Reading an antibody interface on a Bacteroidota GIY-YIG nuclease

The surface this antibody covered, on a GIY-YIG nuclease family protein from Bacteroidota, was a stretch of beta strand with a helix beside it. Every structure and binding effect I describe was computed, and none was measured.

The target: MYFAYVIQCINFPDYFYKGHCENLEVRLKQHNSLKTKSNKHYAPFRIVYFEPFDTRDQAILKEKYWKTGAGRRYLQKILITVP

The starting antibody Fv: VH: QVQLVQSGAEVKKPGSSVKVSCKASGGSFYNRAVGWVRQAPGQGLEWVGSVLAILDITNYARKFQGRVTITADKSSNIAYMELTSLRFEDTAVYYCARALGNYIIGDDGGIAGPLDVWGQGTTVTVSS VL: QSALTQPPSASGSPGQSVTISCTGTYNDIGRYNLVSWYQQHAGKVPKLMIFEVNRRPSGVPDRFSGSKSGNTASLTVSGLQAEDEADYYCSSPSDDDDADVFGGGTKLTVL

Co-folded model of the target and the binder:
């Protein structure tokens, strides 16, 4: 079982990180342990969205979609509220 | 193809409790949110609560806080809703449903999600 | 009383369009882009017709569409057919209830 996920920075709510993993809680702990160089300055994080997939390639494709302009706009539409 | 099958109809006395089960086949509850929705006779839909077992998150409608417990069993693929201190107005059909996606939103991290697969419903009648 | 306000009834003739409104507050429909619409025929279980304001699940015809503006969401049923006669419910997350909330429902009659 694989997951594509979106995490939100608790202290900077407009910052989102997109990824894939086999274990959501383990991956979240890695992000929050300040050992992930790409986003260590934005910890702590919380999970705000995820989808389960049968294969790693499916999860990777979803992650890649979210990292496109269209995917980013989609996530902002569903995850970012009007102030 | 996921199907949700609920336990059978129940007749209960005021002040007692009911526990409704919901079993998934062809899919899993563990990694998807399960919602519980009720409908009193001739009335609309009313959200009761939800569980997302993989993250150990539950949330309940304010109206039911303190009287409802919603759980999901990882190994059996069965979700449960228990409602205590039953009243006449708790007479309703109780539905379980699986969320289309897993949204964890709001400041308190509440479970949200559109409910795409529904169980057949469980009629609970509270009468003396 | 329902957290989201829907008209209790709506009607239209075959082939026409009908729009059902769903009005909430800045703490539910105004805040979230997660409005859903459910169709329920008499004696049947609800069916998801619209999610995320304007998306259709697989198998739902494109004559069903959704939108929102401010605190009000709308379901539009175009090319109205007899089979569309049903009760329709909107839903949204709500900060006021720390939960999802439903509208009171709209009975759609096809004339």
């Amino acid at each position: 079982m694989y997951f594509a996920y979106v995490i939100q920075c608790i202290n900077f709510p407009d910052y989102f990180y997109k990824g894939h993993c086999e274990n959501l809680e383990v991956r979240l702990k890695q992000h929050n342990s300040l050992k992930t160089k790409s986003n260590k300055h934005y910890a702590p994080f919380r999970i705000v969205y995820f989808e389960p997939f049968d294969t790693r390639d499916q999860a990777i494709l979803k992650e890649k979609y979210w990292k496109t302009g269209a995917g980013r706009r989609y996530l902002q539409k569903i995850l970012i509220t009007v102030p | 193809q996921v199907q949700l099958v609920q336990s059978g109809a129940e007749v209960k006395k005021p002040g007692s409790s009911v526990k409704v089960s919901c079993k998934a086949s062809g899919g899993s509850f563990y990694n998807r949110a399960v919602g519980w929705v009720r409908q009193a006779p001739g009335q609309g839909l009313e959200w009761v609560g939800s569980v997302l077992a993989i993250l150990d998150i539950t949330n309940y409608a304010r109206k039911f806080q303190g009287r409802v417990t919603i759980t999901a069993d990882k190994s059996s693929n069965i979700a449960y809703m228990e409602l205590t201190s039953l009243r006449f107005e708790d007479t309703a059909v109780y539905y379980c449903a699986r969320a289309l996606g897993n949204y964890i939103i709001g400041d308190d991290g509440g479970i949200a999600g559109p409910l795409d697969v529904w169980g057949q419903g469980t009629t609970v009648t509270v009468s003396s | 009383q329902s957290a989201l306000t829907q008209p209790p009834s709506a009607s239209g003739s075959p082939g026409q369009s009908v729009t059902i409104s769903c009005t909430g507050t800045y703490n539910d429909i105004g805040r979230y882009n997660l409005v859903s619409w459910y169709q329920q025929h008499a004696g049947k279980v609800p069916k998801l017709m619209i999610f995320e304001v304007n998306r259709r699940p697989s198998g739902v015809p494109d004559r069903f569409s959704g939108s929102k503006s401010g605190n009000t969401a709308s379901l539009t049923v175009s090319g109205l057919q007899a089979e569309d006669e049903a009760d329709y419910y909107c839903s949204s997350p709500s900060d006021d209830d720390d939960a999802d909330v439903f509208g009171g429902g709209t009975k759609l009659t096809v004339l």

The heavy chain lay along the target's strand from Arg46 to Pro52, while the light chain met the helix at Tyr74, Lys77 and Ile78. Numbering runs sequentially along each chain. I call antibody residues heavy or light; all others are the target's. Each step mutated the incumbent, the best design so far, and was compared with it.

1. We begin with heavy arginine 32 to lysine, leucine 52 to phenylalanine, isoleucine 54 to valine and isoleucine 104 to leucine. The first had touched Pro52 and the others Phe50, with heavy Ile104 also hydrogen-bonding to Val48, backbone to backbone. The variant showed greatly reduced predicted binding and had no credible pose. Even conservative swaps change shape, which may have mattered around Phe50.

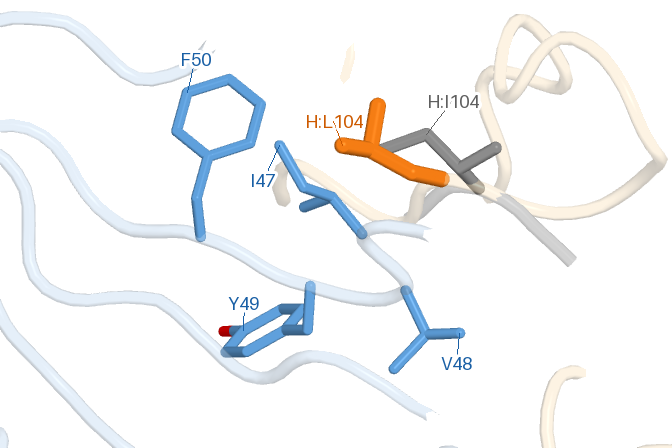
Heavy isoleucine 104 to leucine beside Ile47, Val48 and Phe50, with the old side chain gray, the new orange and target residues blue. Here and below, any dashes link polar atoms that lie close in one sampled model; the text counts only contacts that most of the models share.

2. Heavy isoleucine 104 to leucine returned, with heavy isoleucine 111 to glutamate, light isoleucine 29 to valine and light leucine 34 to phenylalanine. Heavy Ile104 had lain against the strand, light Leu34 had grazed Ile78, and the others made no lasting contact. Per the model, affinity probably fell sharply, and no reliable complex emerged. The repeated mutation was a suspect, though unproven.

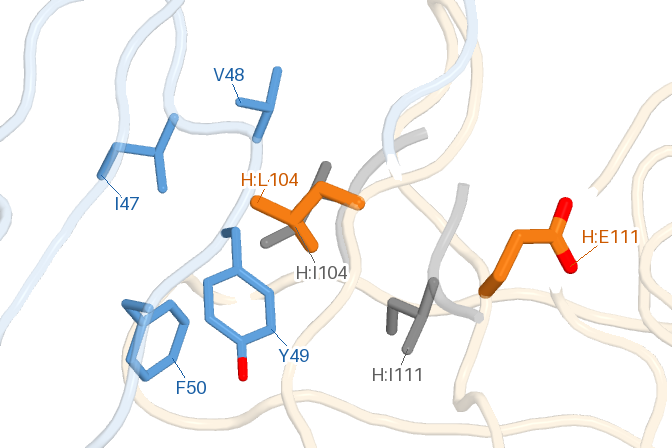
Heavy isoleucine 104 to leucine and isoleucine 111 to glutamate, with Ile47 through Phe50.

3. Next came heavy isoleucine 54 to glutamate, at a contact with Phe3 and Phe50, and heavy tyrosine 103 to methionine, at a contact with Tyr49 and Ile78. Predicted binding went far down, leaving the pose uncertain. A charge against two phenylalanines was a plausible cost.

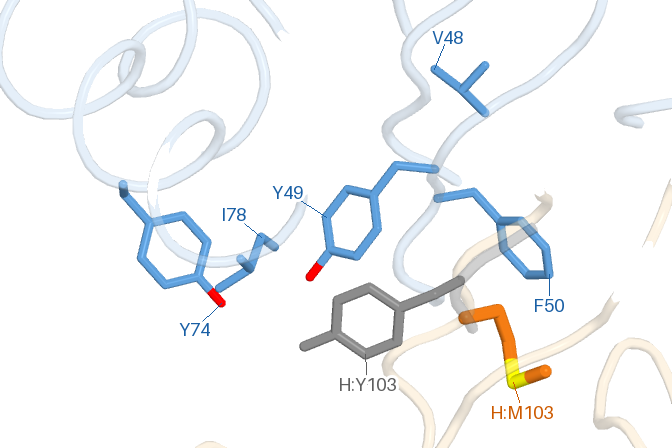
Heavy tyrosine 103 to methionine near Tyr49 and Ile78.

4. This step made light asparagine 33 to threonine and glutamate 52 to tryptophan. The asparagine had hydrogen-bonded to Lys77's backbone; the glutamate had bonded to Tyr74 and touched Ile78. The antibody was expected to bind much worse, and could not be placed confidently. Disturbing both polar attachments may have loosened the helix side.

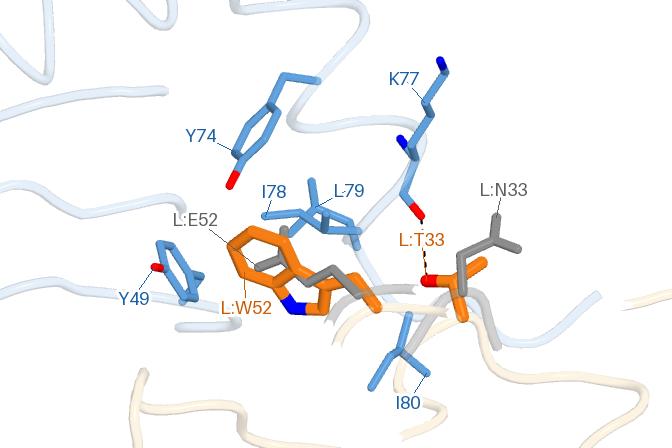
Light asparagine 33 to threonine and glutamate 52 to tryptophan near Tyr74, Lys77 and Ile78.

5. Heavy isoleucine 104 to tyrosine altered the contact with Ile47, Val48 and Phe50, while light arginine 55 to tyrosine replaced a hydrogen-bond partner of Tyr74. The variant showed far weaker computed binding, without a dependable pose. Perhaps the strand needed isoleucine's particular shape.

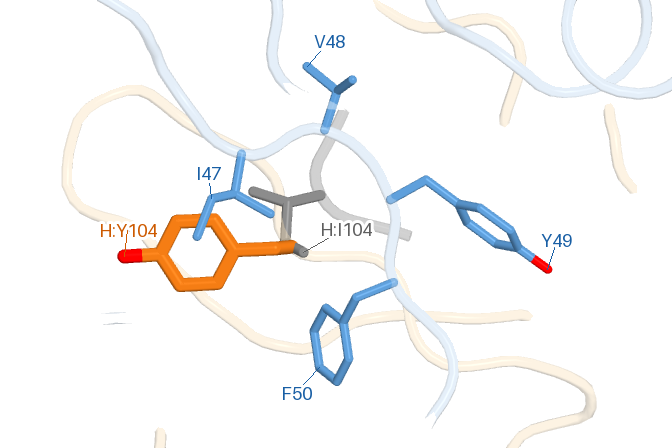
Heavy isoleucine 104 to tyrosine against Ile47, Val48 and Phe50.

6. Here we had heavy asparagine 31 to valine, glycine 101 to histidine and tyrosine 103 to asparagine, plus light asparagine 54 to aspartate. Heavy Asn31 had touched Phe3 and Pro52, heavy Tyr103 had touched Tyr49 and Ile78, and heavy Gly101 and light Asn54 had skimmed Tyr49 and Lys77, respectively. Per the model, the set probably boosted affinity, and it became the incumbent. The valine kept its nonpolar neighbors, the histidine hydrogen-bonded to Tyr49, and the aspartate formed a salt bridge with Lys77. Heavy Asn103 retained Tyr49 while light Leu34 took up Ile78. Together these gains apparently outweighed losses that included heavy Asn102's backbone bond to Phe50.

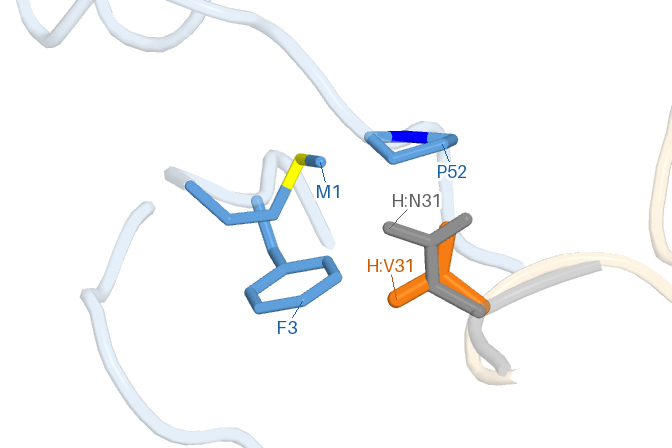
Heavy asparagine 31 to valine beside Met1, Phe3 and Pro52.

7. The mutations were heavy valine 31 to tyrosine, isoleucine 54 to asparagine and asparagine 103 to tryptophan, with light glutamate 52 to methionine. The first two sites had shared Phe3, the third touched Tyr49, and the last bonded to Tyr74 and Lys77. Predicted binding dropped steeply, and no convincing pose remained. Added bulk, lost nonpolar contact and a missing hydrogen bond were all possible causes.

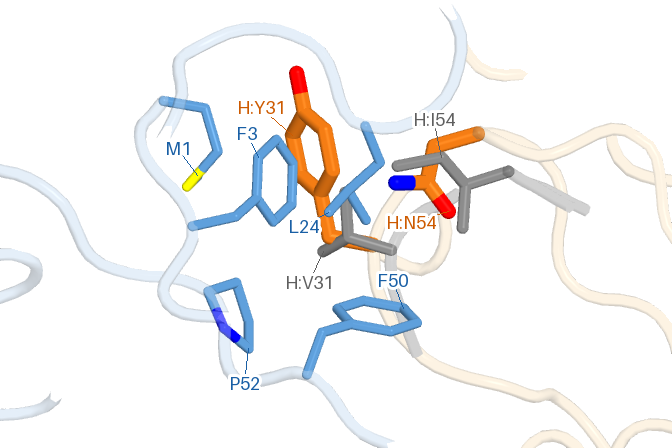
Heavy valine 31 to tyrosine and isoleucine 54 to asparagine around Phe3, Phe50 and Pro52.

8. Heavy valine 31 to tyrosine now accompanied heavy asparagine 102 to tyrosine, light arginine 31 to phenylalanine and light aspartate 54 to threonine. The heavy residues had touched Phe3, Pro52 and Phe50; the arginine had brushed Ile80 and Val82, and the aspartate had paired with Lys77. The antibody was predicted to bind far worse, with its placement unresolved. The rings may have crowded the interface, and threonine could not supply the salt bridge.

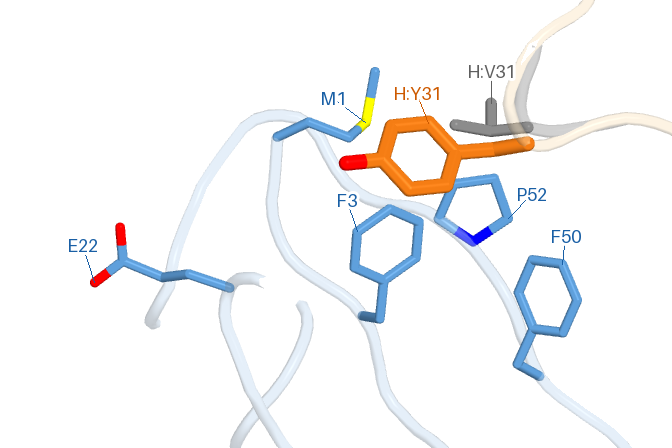
Heavy valine 31 to tyrosine, overlaid on the incumbent's pose near Phe3 and Pro52.

9. Then came heavy leucine 52 to methionine and leucine 55 to histidine, both at contacts with Phe50, the latter also reaching Ile47. The variant showed much poorer modelled binding and no trustworthy pose. This greasy patch may have preferred leucine's shape to a flexible chain or a polar ring.

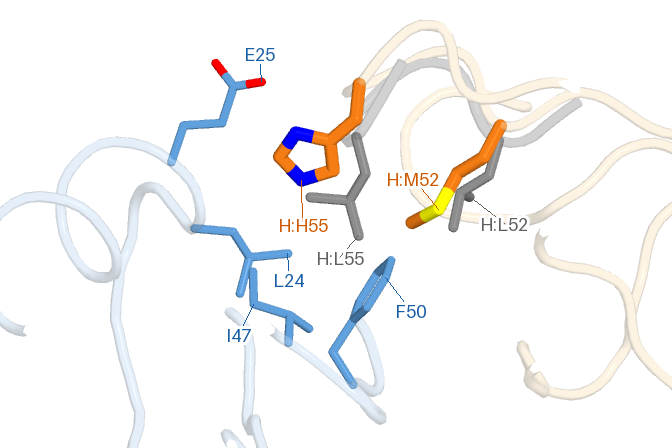
Heavy leucine 52 to methionine and leucine 55 to histidine, overlaid on the incumbent's pose near Ile47 and Phe50.

10. Heavy arginine 32 to tyrosine came with heavy alanine 33 to isoleucine. The arginine had by now only grazed Pro52, and the alanine had no regular partner. Per the model, affinity probably rose, and both mutations were kept. The tyrosine rested on Pro52, as aromatic rings often do on proline, and heavy Ile104 regained Phe50. The isoleucine at heavy 33 made no lasting contact, so any contribution was presumably indirect.

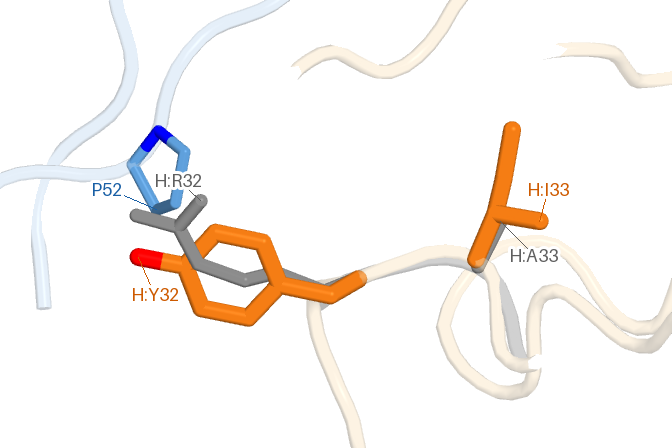
Heavy arginine 32 to tyrosine and alanine 33 to isoleucine, with Pro52.

11. Light arginine 55 to leucine replaced a residue that had leaned on Tyr74 and hydrogen-bonded to it; light aspartate 100 to methionine changed one with no stable contact. Predicted binding went up, giving a new incumbent. The leucine only brushed Tyr74 and Lys77, and the methionine found no steady partner, so local contacts did not explain the gain. Elsewhere, a salt bridge appeared between heavy Asp107 and Arg46.

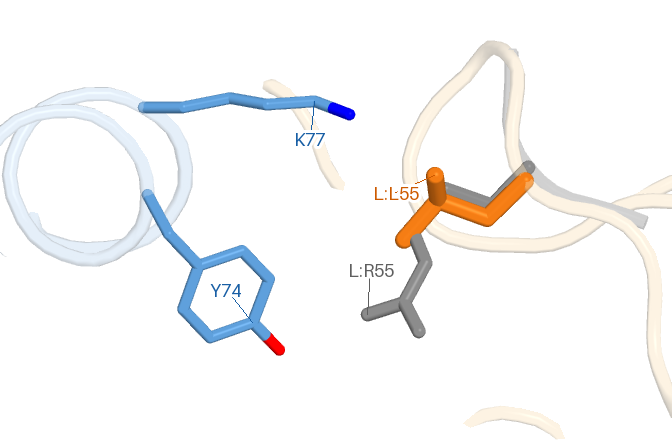
Light arginine 55 to leucine beside Tyr74 and Lys77.

12. We turn to light arginine 31 to valine and aspartate 54 to glutamine. The arginine now bonded to Pro83's backbone, and the aspartate paired with Lys77. The antibody was expected to bind much worse. Valine merely skimmed Ile80, glutamine held no lasting contact, and light Glu52 lost its backbone bond to Lys77. Forfeiting these polar links was the likely cost.

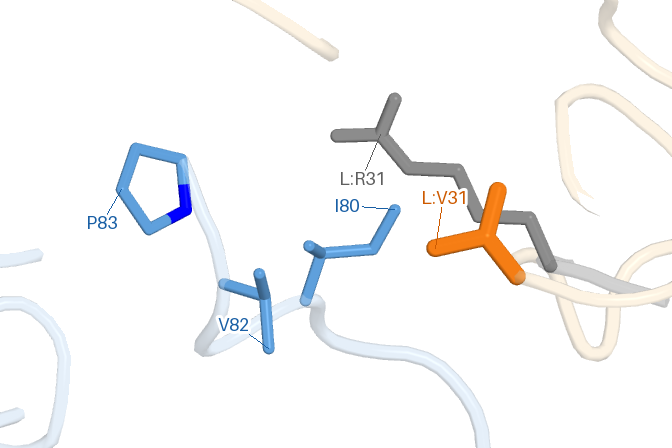
Light arginine 31 to valine near Ile80, Val82 and Pro83.

13. This step combined heavy leucine 52 to glycine and leucine 55 to isoleucine with light tyrosine 26 to asparagine and leucine 55 to isoleucine. The heavy leucines had covered Phe50 and Ile47; the light residues had grazed Pro83 and the helix. The variant showed sharply reduced predicted binding and no settled pose. Removing a side chain from Phe50 seemed the likeliest cause.

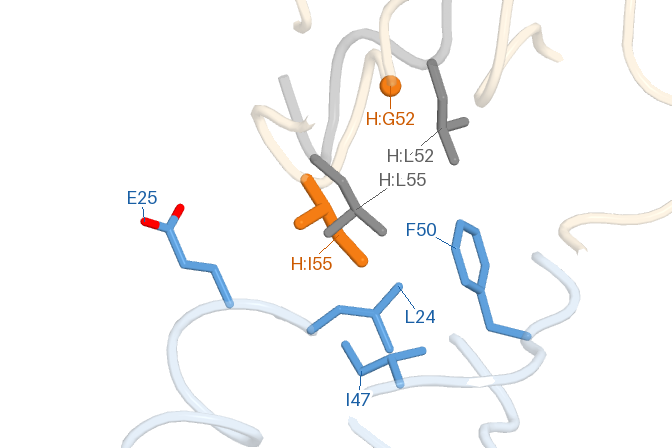
Heavy leucine 52 to glycine and leucine 55 to isoleucine near Ile47 and Phe50.

14. Heavy tyrosine 32 to threonine and leucine 52 to isoleucine altered contacts with Pro52 and Phe50, respectively. Per the model, affinity probably fell a long way. The pose shifted: isoleucine kept Phe50, but threonine met Phe3, and heavy Val31 lost Met1, Phe3 and Pro52. New contacts elsewhere did not compensate, suggesting that the old pair had helped seat the heavy chain.

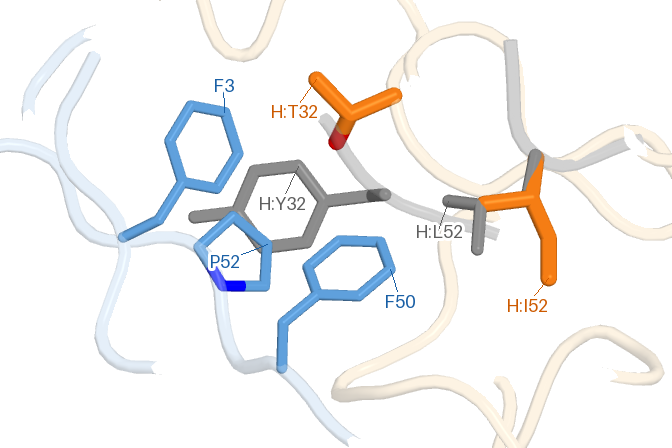
Heavy tyrosine 32 to threonine and leucine 52 to isoleucine, with both antibodies overlaid at Phe3, Phe50 and Pro52.

15. Light tyrosine 32 to methionine, at the Ile80 contact, joined light glutamate 52 to tryptophan, at the contact with Tyr74, Lys77 and Ile78. Computed binding went down. Methionine kept Ile80, and tryptophan kept its neighbors and added Tyr49. However, the hydrogen bonds to Tyr74 from light 52 and heavy His101 vanished, as did heavy Asn102's bond to Phe50, which it had regained. Extra packing apparently could not replace them.

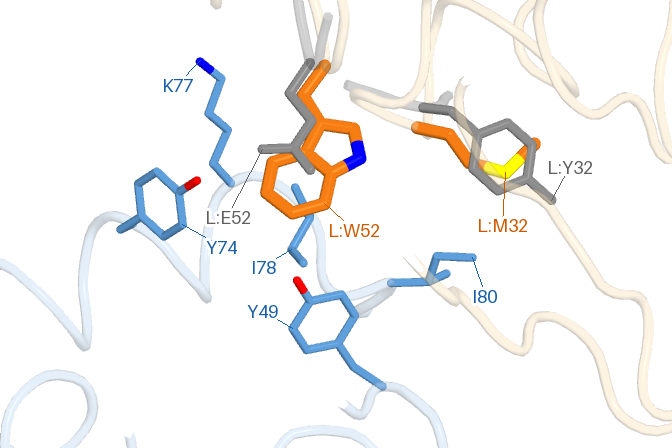
Light tyrosine 32 to methionine and glutamate 52 to tryptophan around Tyr49, Tyr74 and Ile80.

16. Heavy isoleucine 104 to phenylalanine revisited the strand contact, and light glutamate 52 to threonine revisited the Tyr74 bond. The antibody was predicted to bind far worse. Phenylalanine still touched Ile47, Val48 and Phe50, but the backbone bonds to Val48 and Phe50 disappeared, and threonine reached only Lys77. The ring may have pried the loop off the strand.

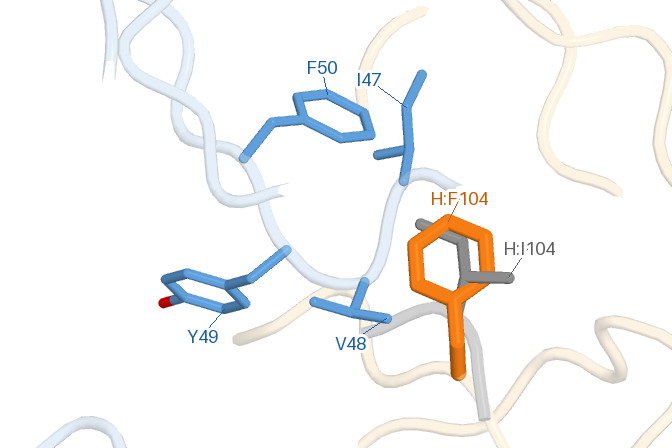
Heavy isoleucine 104 to phenylalanine against Ile47, Val48 and Phe50.

17. Heavy leucine 55 to isoleucine, at Ile47, was paired with light asparagine 33 to serine, at Lys77's backbone. The variant showed greatly reduced predicted binding, with no reliable pose. Serine may have been too short for the hydrogen bond, though the altered branching at heavy 55 could also have mattered.

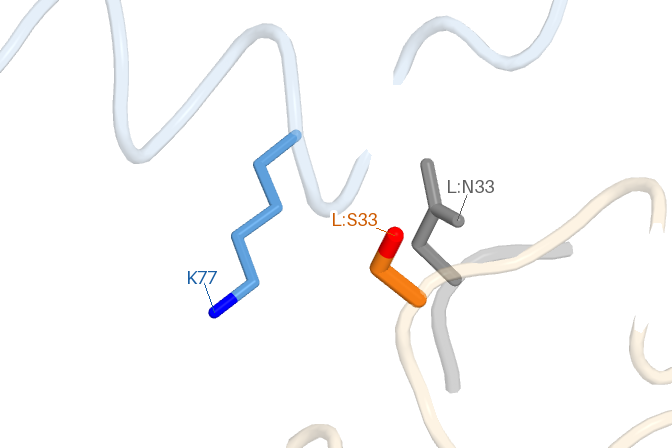
Light asparagine 33 to serine beside Lys77.

18. Heavy asparagine 102 to tryptophan came with light tyrosine 26 to arginine, asparagine 33 to aspartate and glutamate 52 to tyrosine. The old residues had, in order, bonded to Phe50, grazed Pro83, bonded to Lys77 and gripped Tyr74. Per the model, affinity probably dropped steeply, and the pose became uncertain. Among several possible causes, aspartate lacks the amide with which asparagine donates a hydrogen bond.

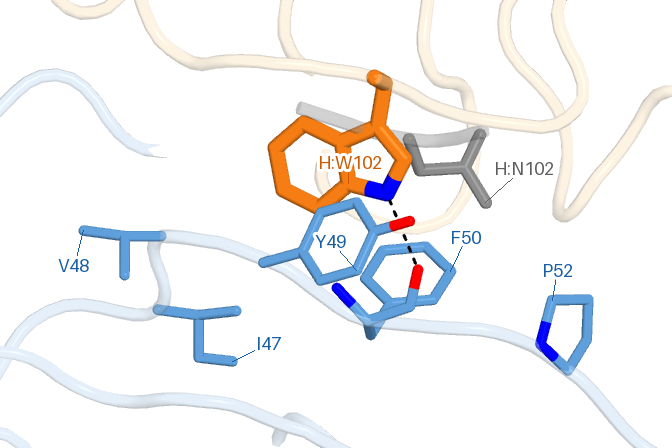
Heavy asparagine 102 to tryptophan near Tyr49, Phe50 and Pro52.

The best design was the incumbent from step 11, carrying the mutations of steps 6, 10 and 11. It had a confidently modelled interface and far better predicted binding than the start.

Its sequence: VH: QVQLVQSGAEVKKPGSSVKVSCKASGGSFYVYIVGWVRQAPGQGLEWVGSVLAILDITNYARKFQGRVTITADKSSNIAYMELTSLRFEDTAVYYCARALHNNIIGDDGGIAGPLDVWGQGTTVTVSS VL: QSALTQPPSASGSPGQSVTISCTGTYNDIGRYNLVSWYQQHAGKVPKLMIFEVDLRPSGVPDRFSGSKSGNTASLTVSGLQAEDEADYYCSSPSDDDDAMVFGGGTKLTVL

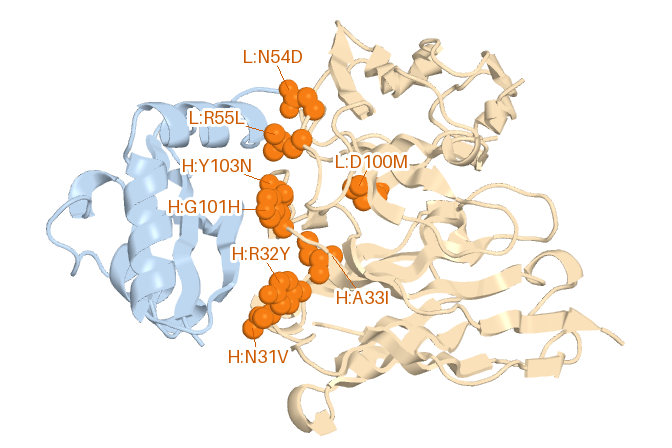
The final complex, target pale blue and antibody pale orange, with side chains that differ from the start as orange spheres.

So what did this target want? Mutations always came in groups, so each preference is an inference. Along the strand, the predictions favored backbone pairing from heavy Asn102 and Ile104, with heavy Leu52, Ile54 and Leu55 covering Phe3, Phe50 and Ile47. They favored a compact valine at heavy 31 and a tyrosine at heavy 32 against Pro52.

Toward the helix and the strand's ends, they favored well-placed polar partners: heavy His101 for Tyr49 and Tyr74, light Glu52 for Tyr74, light Asn33 and Asp54 for Lys77, light Arg31 for Pro83, and heavy Asp107 for Arg46. They argued against aromatic rings at heavy 31, 102 and 104, against reshaping the aliphatic cluster even conservatively, and against giving up light Asn33, Glu52 or Asp54.